Side-chain preferences of an antibody Fv against a Microbulbifer iron-sulfur protein

The target is a 2Fe-2S iron-sulfur cluster-binding protein from an unclassified Microbulbifer, or possibly one domain of that protein. The binder is an antibody Fv.

Target sequence: MEIQVKTREGESQSIEVESGSNLMQVLSEDFDVAGTCGGSASCGTCHIYLNATWTQILGEQTEDESYMLEALADMVEVRPGSRLACQITLCEEHCGLQLELAPEV

Starting design: VH: QVQLVQSGAEVRKPGASVKVSCKASGDSFSSYIISWVRQAPGQGLEWMGSILVSLEDTAYAQKFQGRVTITADESTSTAYMELSSLRSEDTAIYYCARVNVKILGLDSWGKGTLVTVSS VL: DIQMTQSPSTLSASIGDRVTITCRASEGVLFFLAWYQQKPGKAPKLLIYKADNLDSGAPSRFSGSGSGTDFTLTISSLQPDDFATYYCQQLLLEPYTFGGGTKLEIK

In silico complex, binder last:
Amino acid sequence: MEIQVKTREGESQSIEVESGSNLMQVLSEDFDVAGTCGGSASCGTCHIYLNATWTQILGEQTEDESYMLEALADMVEVRPGSRLACQITLCEEHCGLQLELAPEV
Amino acid sequence: QVQLVQSGAEVRKPGASVKVSCKASGDSFSSYIISWVRQAPGQGLEWMGSILVSLEDTAYAQKFQGRVTITADESTSTAYMELSSLRSEDTAIYYCARVNVKILGLDSWGKGTLVTVSS
Amino acid sequence: DIQMTQSPSTLSASIGDRVTITCRASEGVLFFLAWYQQKPGKAPKLLIYKADNLDSGAPSRFSGSGSGTDFTLTISSLQPDDFATYYCQQLLLEPYTFGGGTKLEIK
């Protein structure tokens, strides 16, 4: 399946991903996404922005994710569509997912 | 089926503002994404912006940035679009429509609100 | 912004004709394309979603095809009720732009 990534430089790139993949792991292979905390929602290095459509499709932030995003708000813009990619497991209904990489912290 | 009932026609002078309402039927309004689309006489459809109601997450076409404000009131199941600093070129029918995220399309439309801007 | 170019802008056809309307995106939109029908004085009506899926309220003579940048709407046998203006819309990236429309007229 295919997803669209808008880089921090504003360029959009399409990448092929497998259903069941962790989004942070996918992004760490081709982009500057460190994945430092290994997916525990404790570091914020996998911060992404979603538009309203994908926010609605992907559902609510986890409690740990929400806490971490609140802590990041002093260092980087946190939007209604902010997510931590490590908290997202890709599936077939996510084909065509669009995301923007948030600034590094 | 979602029904969207829009407010009536408006007449304004240049420089004024207008606020159009869009009342949704049903009890799932908080989950809606409402788009606003306008159509000038004899012209095509133009996407203006949208709101995800539950998060008040708005997006605007750059052409309208700074003049358009899209809001929603969950207690009345009503979305609003306000356009300021009106010009004669803003004379159009203004539609609200629901984005259905399962199909990715505007599957329910209001009947439109004619806004006429004239001196 | 993704520009959507429809062609032709006006099309004259007779009842029973096979009609094809095209829509081209300035950059790839995958399958995120919808088609709408609009009759004078009425709101647009969804016909096709995700490029090739017929909406439940649309007649089976309508079909869509394409992906990426090039899309078509086909009416297999034109009926009197089909004389209208048709719009495509991409739904991949905000702003969710429309094509300029194709007015289908009775020859």

The site comprises a helical stretch from A52 to I57, the loop residues L50, N51, P80, G81, C95 and G96, and the strand residues E2, Q4 and Q98. Binder residues carry the prefix VH or VL, and unprefixed residues belong to the target. Numbering is sequential along each chain and follows no antibody scheme.

In the starting design, VH covers the helix and P80, while VL meets N51, T53, W54, C95, G96 and Q98. Each trial makes one or more swaps in the best design so far, called the incumbent, and is compared with it. Nothing is measured in the laboratory: every structure and effect described here is a computed prediction.

1. VH V101→R in CDR-H3, together with VL F31→L in CDR-L1, is predicted to be severely damaging. In the incumbent, VH V101 rests against T53, Q56 and I57, and VL F31 against C95. The variant cannot be placed reliably, so its contacts are unknown. A long, charged arginine may be hard to fit against the helix, and leucine may not replace the aromatic face, but the two effects cannot be separated. Both swaps are discarded.

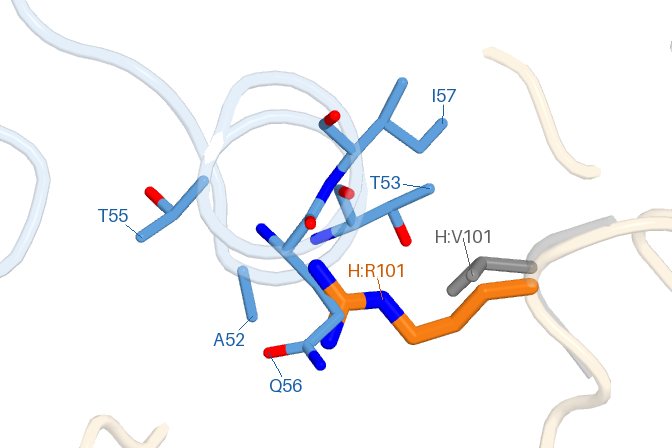
VH V101→R is laid onto the incumbent's pose near T53, Q56 and I57, with the old side chain gray, the new one orange and target residues blue. Throughout, dashed lines are the polar contacts of just the one model drawn; some don't hold up in repeat predictions, and the text doesn't count them.

2. With VH I33→L in CDR-H1 and VH L52→T in CDR-H2, predicted binding is sharply reduced. Both original side chains lie against A52, and VH L52 also reaches T55. The variant's position on the target is again uncertain. Reshaping one side chain while shortening the other may disrupt their shared nonpolar cover over A52, although neither swap can be blamed individually. The starting design remains the incumbent.

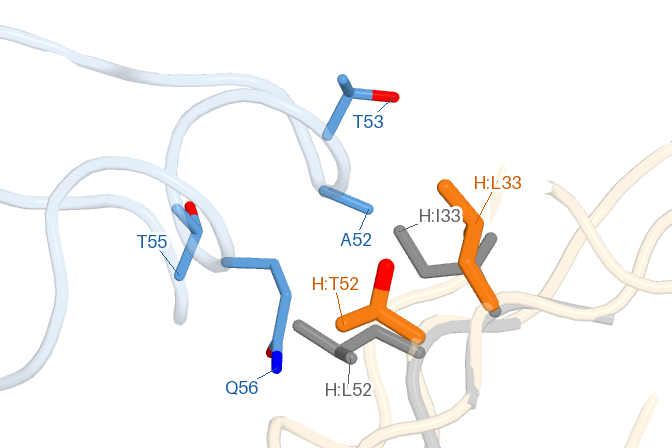
VH I33→L and VH L52→T are laid onto the incumbent's pose beside A52, T53, T55 and Q56.

3. VL Y96→I in CDR-L3 is predicted to be neutral. The tyrosine hydrogen-bonds to N51 and T53, whereas isoleucine makes no persistent contact with the target. The contacts do not explain why this loss costs so little, though polar groups that lose a partner can often bond to water instead. With no gain, the swap is not retained.

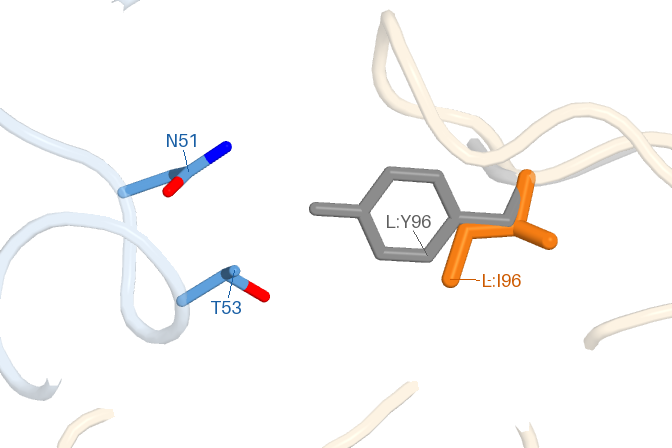
VL Y96→I is shown with N51 and T53.

4. VH D57→N in CDR-H2 leaves predicted binding essentially unchanged. Aspartate touches only P80, while the uncharged amide also meets A52 and hydrogen-bonds to T55 and the backbone of L50. The light chain shifts too, gaining contacts at E2, C95 and G96 and losing others at W54, C95 and Q98. These exchanges may offset the new bonds, and the incumbent stands.

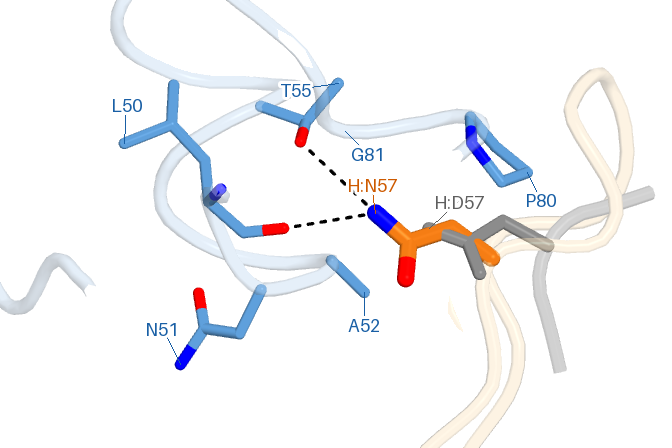
VH D57→N is shown among L50, N51, A52, T55, P80 and G81.

5. VH L52→S in CDR-H2 is predicted to be deleterious. Leucine spans A52 and T55, but serine only grazes A52. VH L55 picks up T55 and VL F32 picks up C95, while VL L92 loses Q98. A small polar side chain probably leaves the helix poorly covered, which would also fit the result with threonine in trial 2. Leucine is kept.

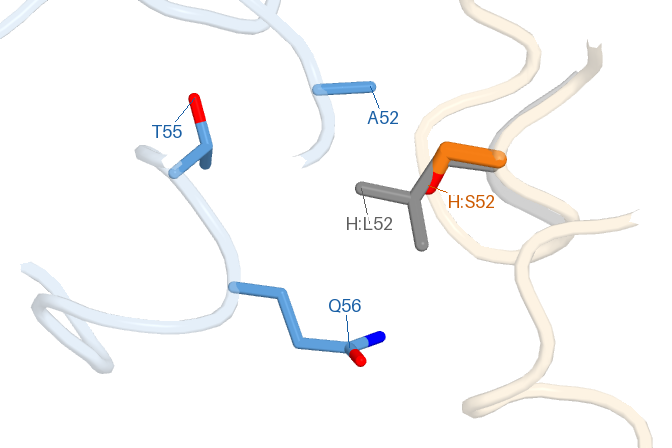
VH L52→S is shown beside A52, T55 and Q56.

6. VH S31→R in CDR-H1 is predicted to be tolerated, without a gain. Serine makes only glancing contact with Q56, and the variant forms a backbone hydrogen bond to it. Such a bond need not depend on the arginine side chain, which may be why the added length and charge bring nothing. The swap is not adopted.

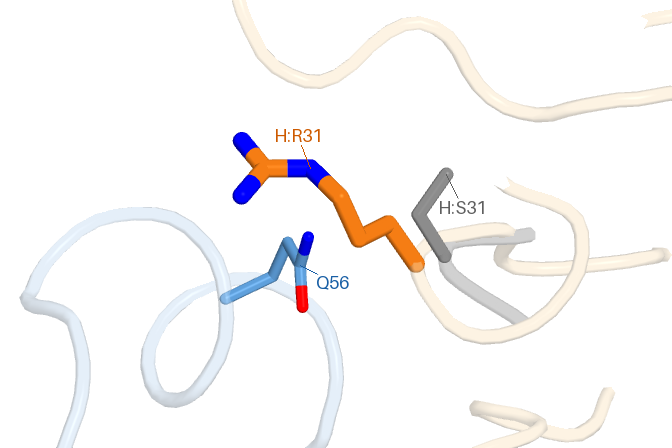
VH S31→R is shown next to Q56.

7. Combining VH V101→T in CDR-H3 with VL L93→Y in CDR-L3 is predicted to be advantageous. Threonine has nearly the shape of valine and preserves the contacts with T53, Q56 and I57, while adding a hydrogen bond to Q56. Tyrosine lies against Q98 as leucine does, but offers a broader surface. Either swap could account for the gain, and both enter the new incumbent.

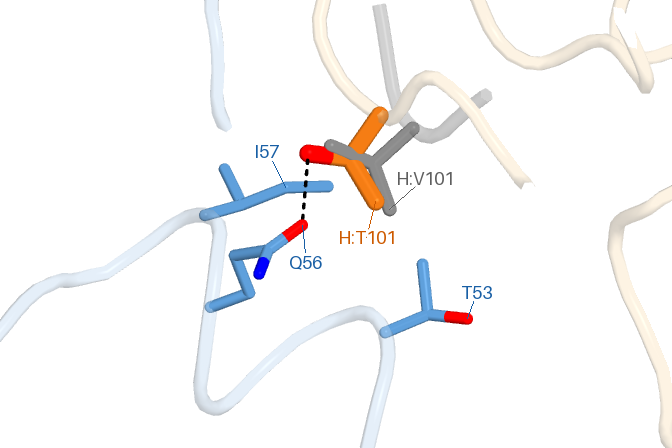
VH V101→T is shown against T53, Q56 and I57.

8. For VH I33→Q in CDR-H1, predicted binding is about the same. In this incumbent, isoleucine contacts both A52 and Q56. Glutamine trades that packing for hydrogen bonds to T53 and Q56, apparently an even exchange at a patch with both nonpolar and polar groups. Isoleucine stays.

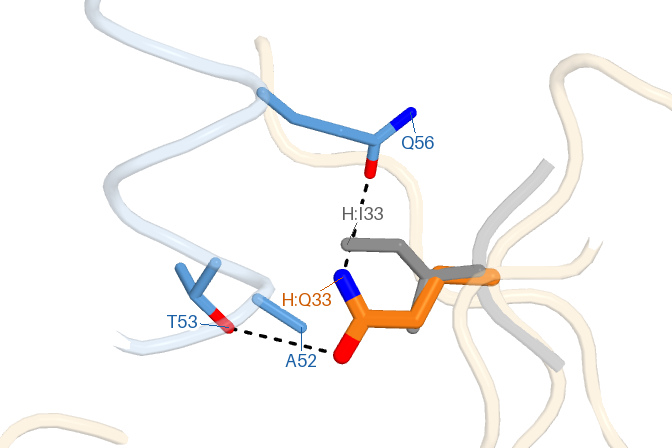
VH I33→Q is shown with A52, T53 and Q56.

9. The predicted effect of VH I33→T in CDR-H1 is negative. Threonine hydrogen-bonds to Q56 but gives up the packing against A52 and Q56. VH L52 moves from A52 to Q56, and VH D57 comes into contact with A52. Since the longer glutamine is tolerated, insufficient reach is a likelier cause than polarity. The swap is rejected.

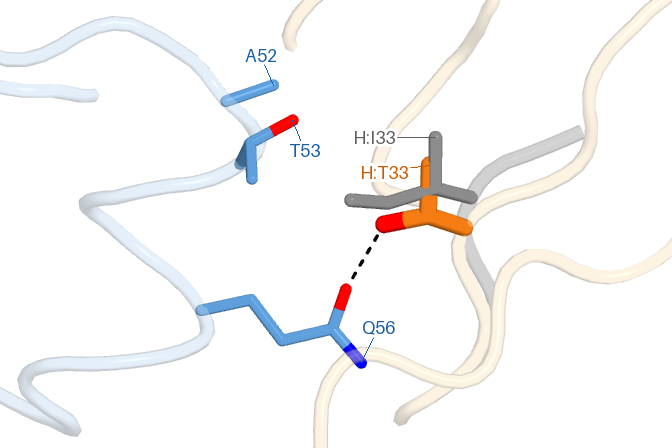
VH I33→T is shown near A52, T53 and Q56.

10. The variant carrying VL F32→E in CDR-L1 and VL Y93→I in CDR-L3 is predicted to bind worse. Phenylalanine lies against W54 and G96, whereas glutamate merely brushes C95 and G96, and isoleucine scarcely reaches Q98. VL L92 loses its packing and backbone hydrogen bond with Q98, and there are new contacts elsewhere with Q4, T53 and Q56. Removing both aromatic rings plausibly loosens the light chain's fit, but their separate contributions are unknown. Neither swap is kept.

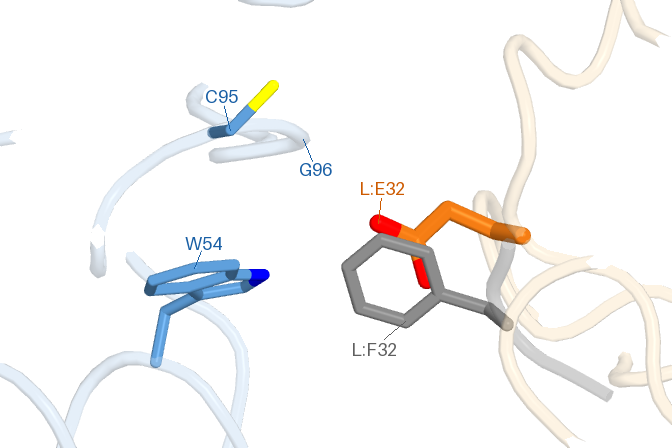
VL F32→E is shown with W54, C95 and G96.

11. VH V99→L in CDR-H3 is predicted to be beneficial. Valine has no lasting contact with the target, and leucine only just reaches T53. Meanwhile, VL L92 loses its backbone hydrogen bond to Q98. These contacts do not account for the gain, which might arise from better support of CDR-H3 by the larger side chain. This variant becomes the incumbent.

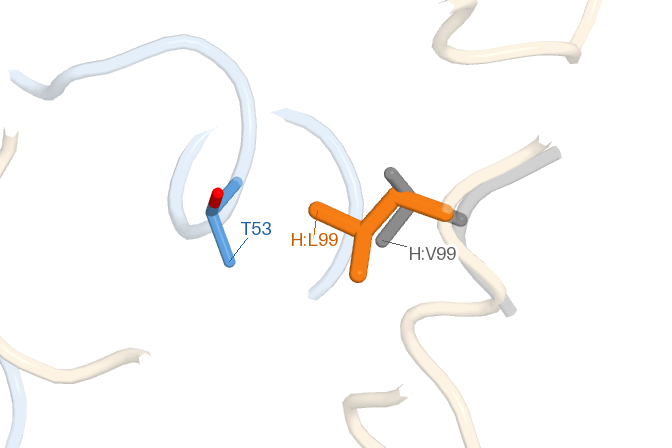
VH V99→L is shown near T53.

12. VH I33→T in CDR-H1, now tested alongside VH L99, is predicted to be damaging. As before, a hydrogen bond to Q56 replaces the packing against A52 and Q56, while VH L52 gains Q56 and VH D57 gains A52. This time VH T101 also loses T53, and VL Y96 loses its bond to N51. Agreement across two backgrounds supports the inference that threonine is too short here, and isoleucine is retained.

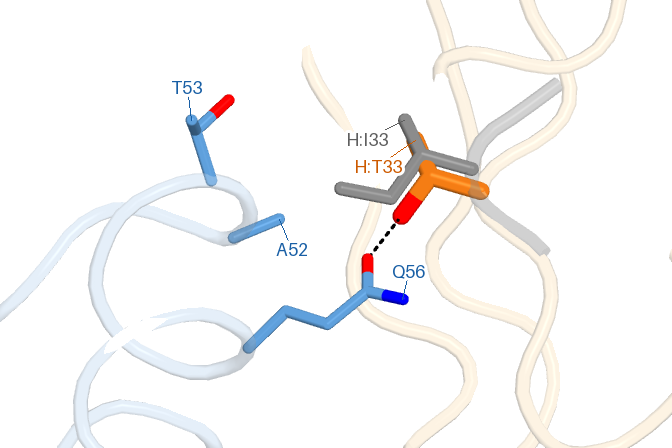
VH I33→T is shown in this background with A52, T53 and Q56.

13. With VH D57→S in CDR-H2 and VL L92→A in CDR-L3, predicted binding is reduced. Serine preserves the contact that aspartate makes with P80. Alanine gives up leucine's packing against G96 and Q98, leaving a backbone hydrogen bond to Q98. The lost nonpolar surface is a plausible cause, although the pairing prevents a firm assignment. The incumbent is unchanged.

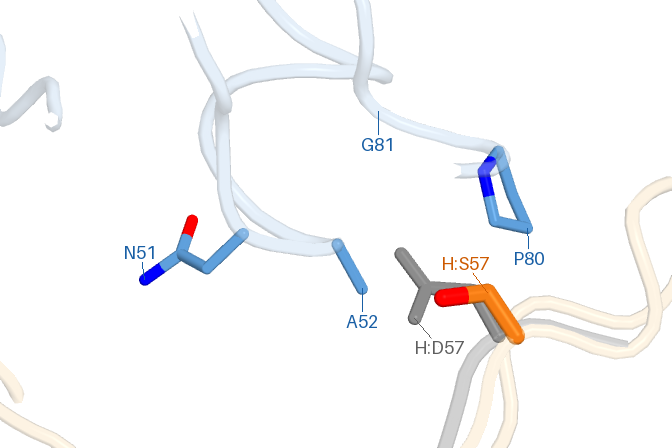
VH D57→S is shown with N51, A52, P80 and G81.

14. The predicted effect of VL Y96→W in CDR-L3 is negative. Tryptophan loses the hydrogen bonds to N51 and T53 and only skims T53. VL L92 regains its backbone bond to Q98, but VH I33 loses Q56, and VH T101 loses both its contact with T53 and its bond to Q56. Because isoleucine forfeits the tyrosine's bonds without penalty in trial 3, albeit in an earlier background, the likelier problem is a bulky ring disturbing the heavy chain's fit. Tyrosine stays.

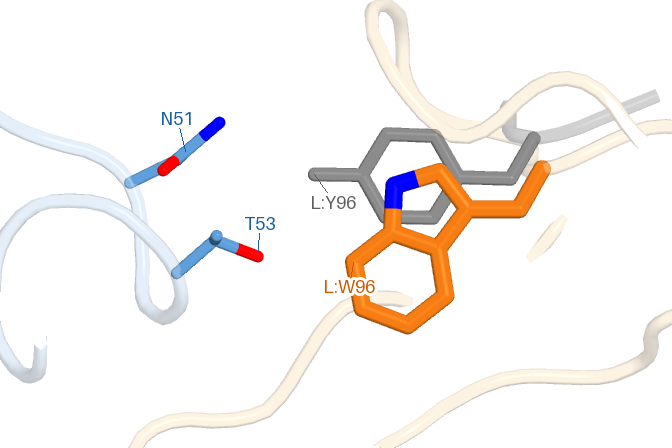
VL Y96→W is shown beside N51 and T53.

15. With VH D57→L in CDR-H2, predicted binding is improved. Aspartate meets only P80, whereas leucine fits against N51, A52 and P80. Asparagine also removes the charge yet brings no gain in trial 4, so the benefit probably comes from nonpolar bulk that suits the alanine and the proline ring. The swap is carried into the incumbent.

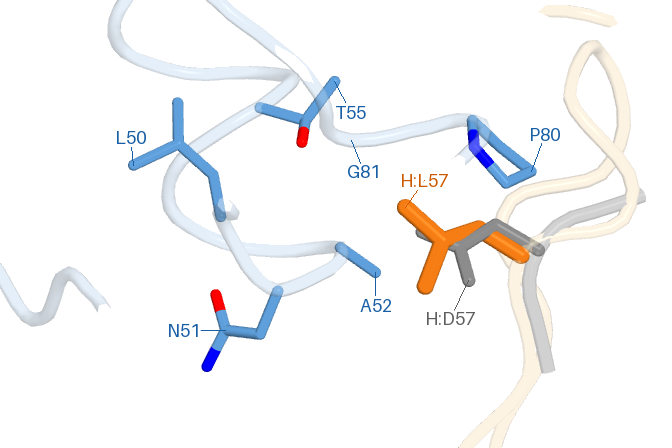
VH D57→L is shown among L50, N51, A52, T55, P80 and G81.

16. VL Y93→H in CDR-L3 is predicted to be neutral. Tyrosine now lies against both Q4 and Q98, and histidine hydrogen-bonds to the same residues. Glutamine offers both a flat amide surface and hydrogen-bonding groups, so either kind of ring may suit it. The incumbent keeps tyrosine.

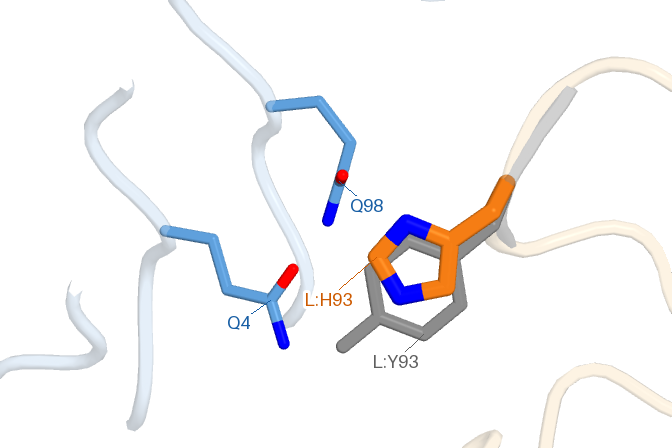
VL Y93→H is shown with Q4 and Q98.

The best design overall comes from trial 15 and carries VH D57→L, VH V99→L, VH V101→T and VL L93→Y. It is predicted to bind far better than the starting design, and its interface is modelled with confidence.

Final design: VH: QVQLVQSGAEVRKPGASVKVSCKASGDSFSSYIISWVRQAPGQGLEWMGSILVSLELTAYAQKFQGRVTITADESTSTAYMELSSLRSEDTAIYYCARLNTKILGLDSWGKGTLVTVSS VL: DIQMTQSPSTLSASIGDRVTITCRASEGVLFFLAWYQQKPGKAPKLLIYKADNLDSGAPSRFSGSGSGTDFTLTISSLQPDDFATYYCQQLLYEPYTFGGGTKLEIK

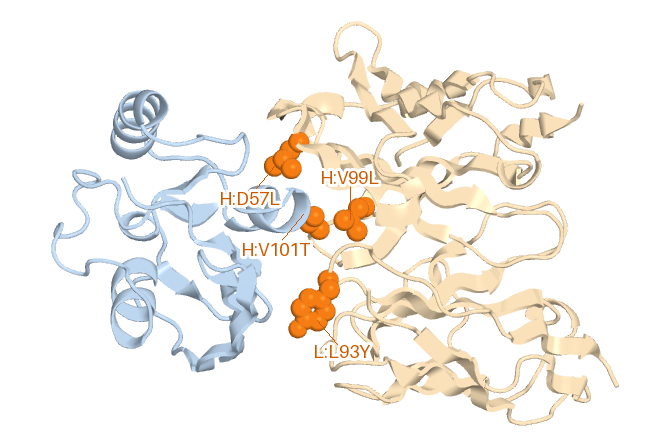
The final complex is shown with the target pale blue, the binder pale orange and the side chains that differ from the start as orange spheres.

For this target, the predictions favor close, largely nonpolar cover of the helix and nearby P80. Leucines at VH 52 and VH 57 provide it around A52, T55 and P80, with the untested VH L55 also touching the proline. VH 33 needs reach, which isoleucine or glutamine supplies. Leucine is preferred to valine at VH 99, perhaps indirectly. At VH 101, a compact threonine fits T53, Q56 and I57 and bonds to Q56, though its benefit is seen only together with VL Y93.

On the light chain, the predictions favor tyrosine or histidine at VL 93, facing Q4 and Q98, and accept tyrosine or isoleucine at VL 96. Paired swaps give weaker support for keeping VL F31 against C95, VL F32 against W54 and G96, and VL L92 against G96 and Q98. The predictions argue against short polar side chains at VH 33 and VH 52, tryptophan at VL 96 and, less certainly, arginine at VH 101 and glutamate at VL 32. Added hydrogen bonds alone bring no predicted gain, whereas every advantageous trial preserves or extends the side-chain packing at the swapped positions.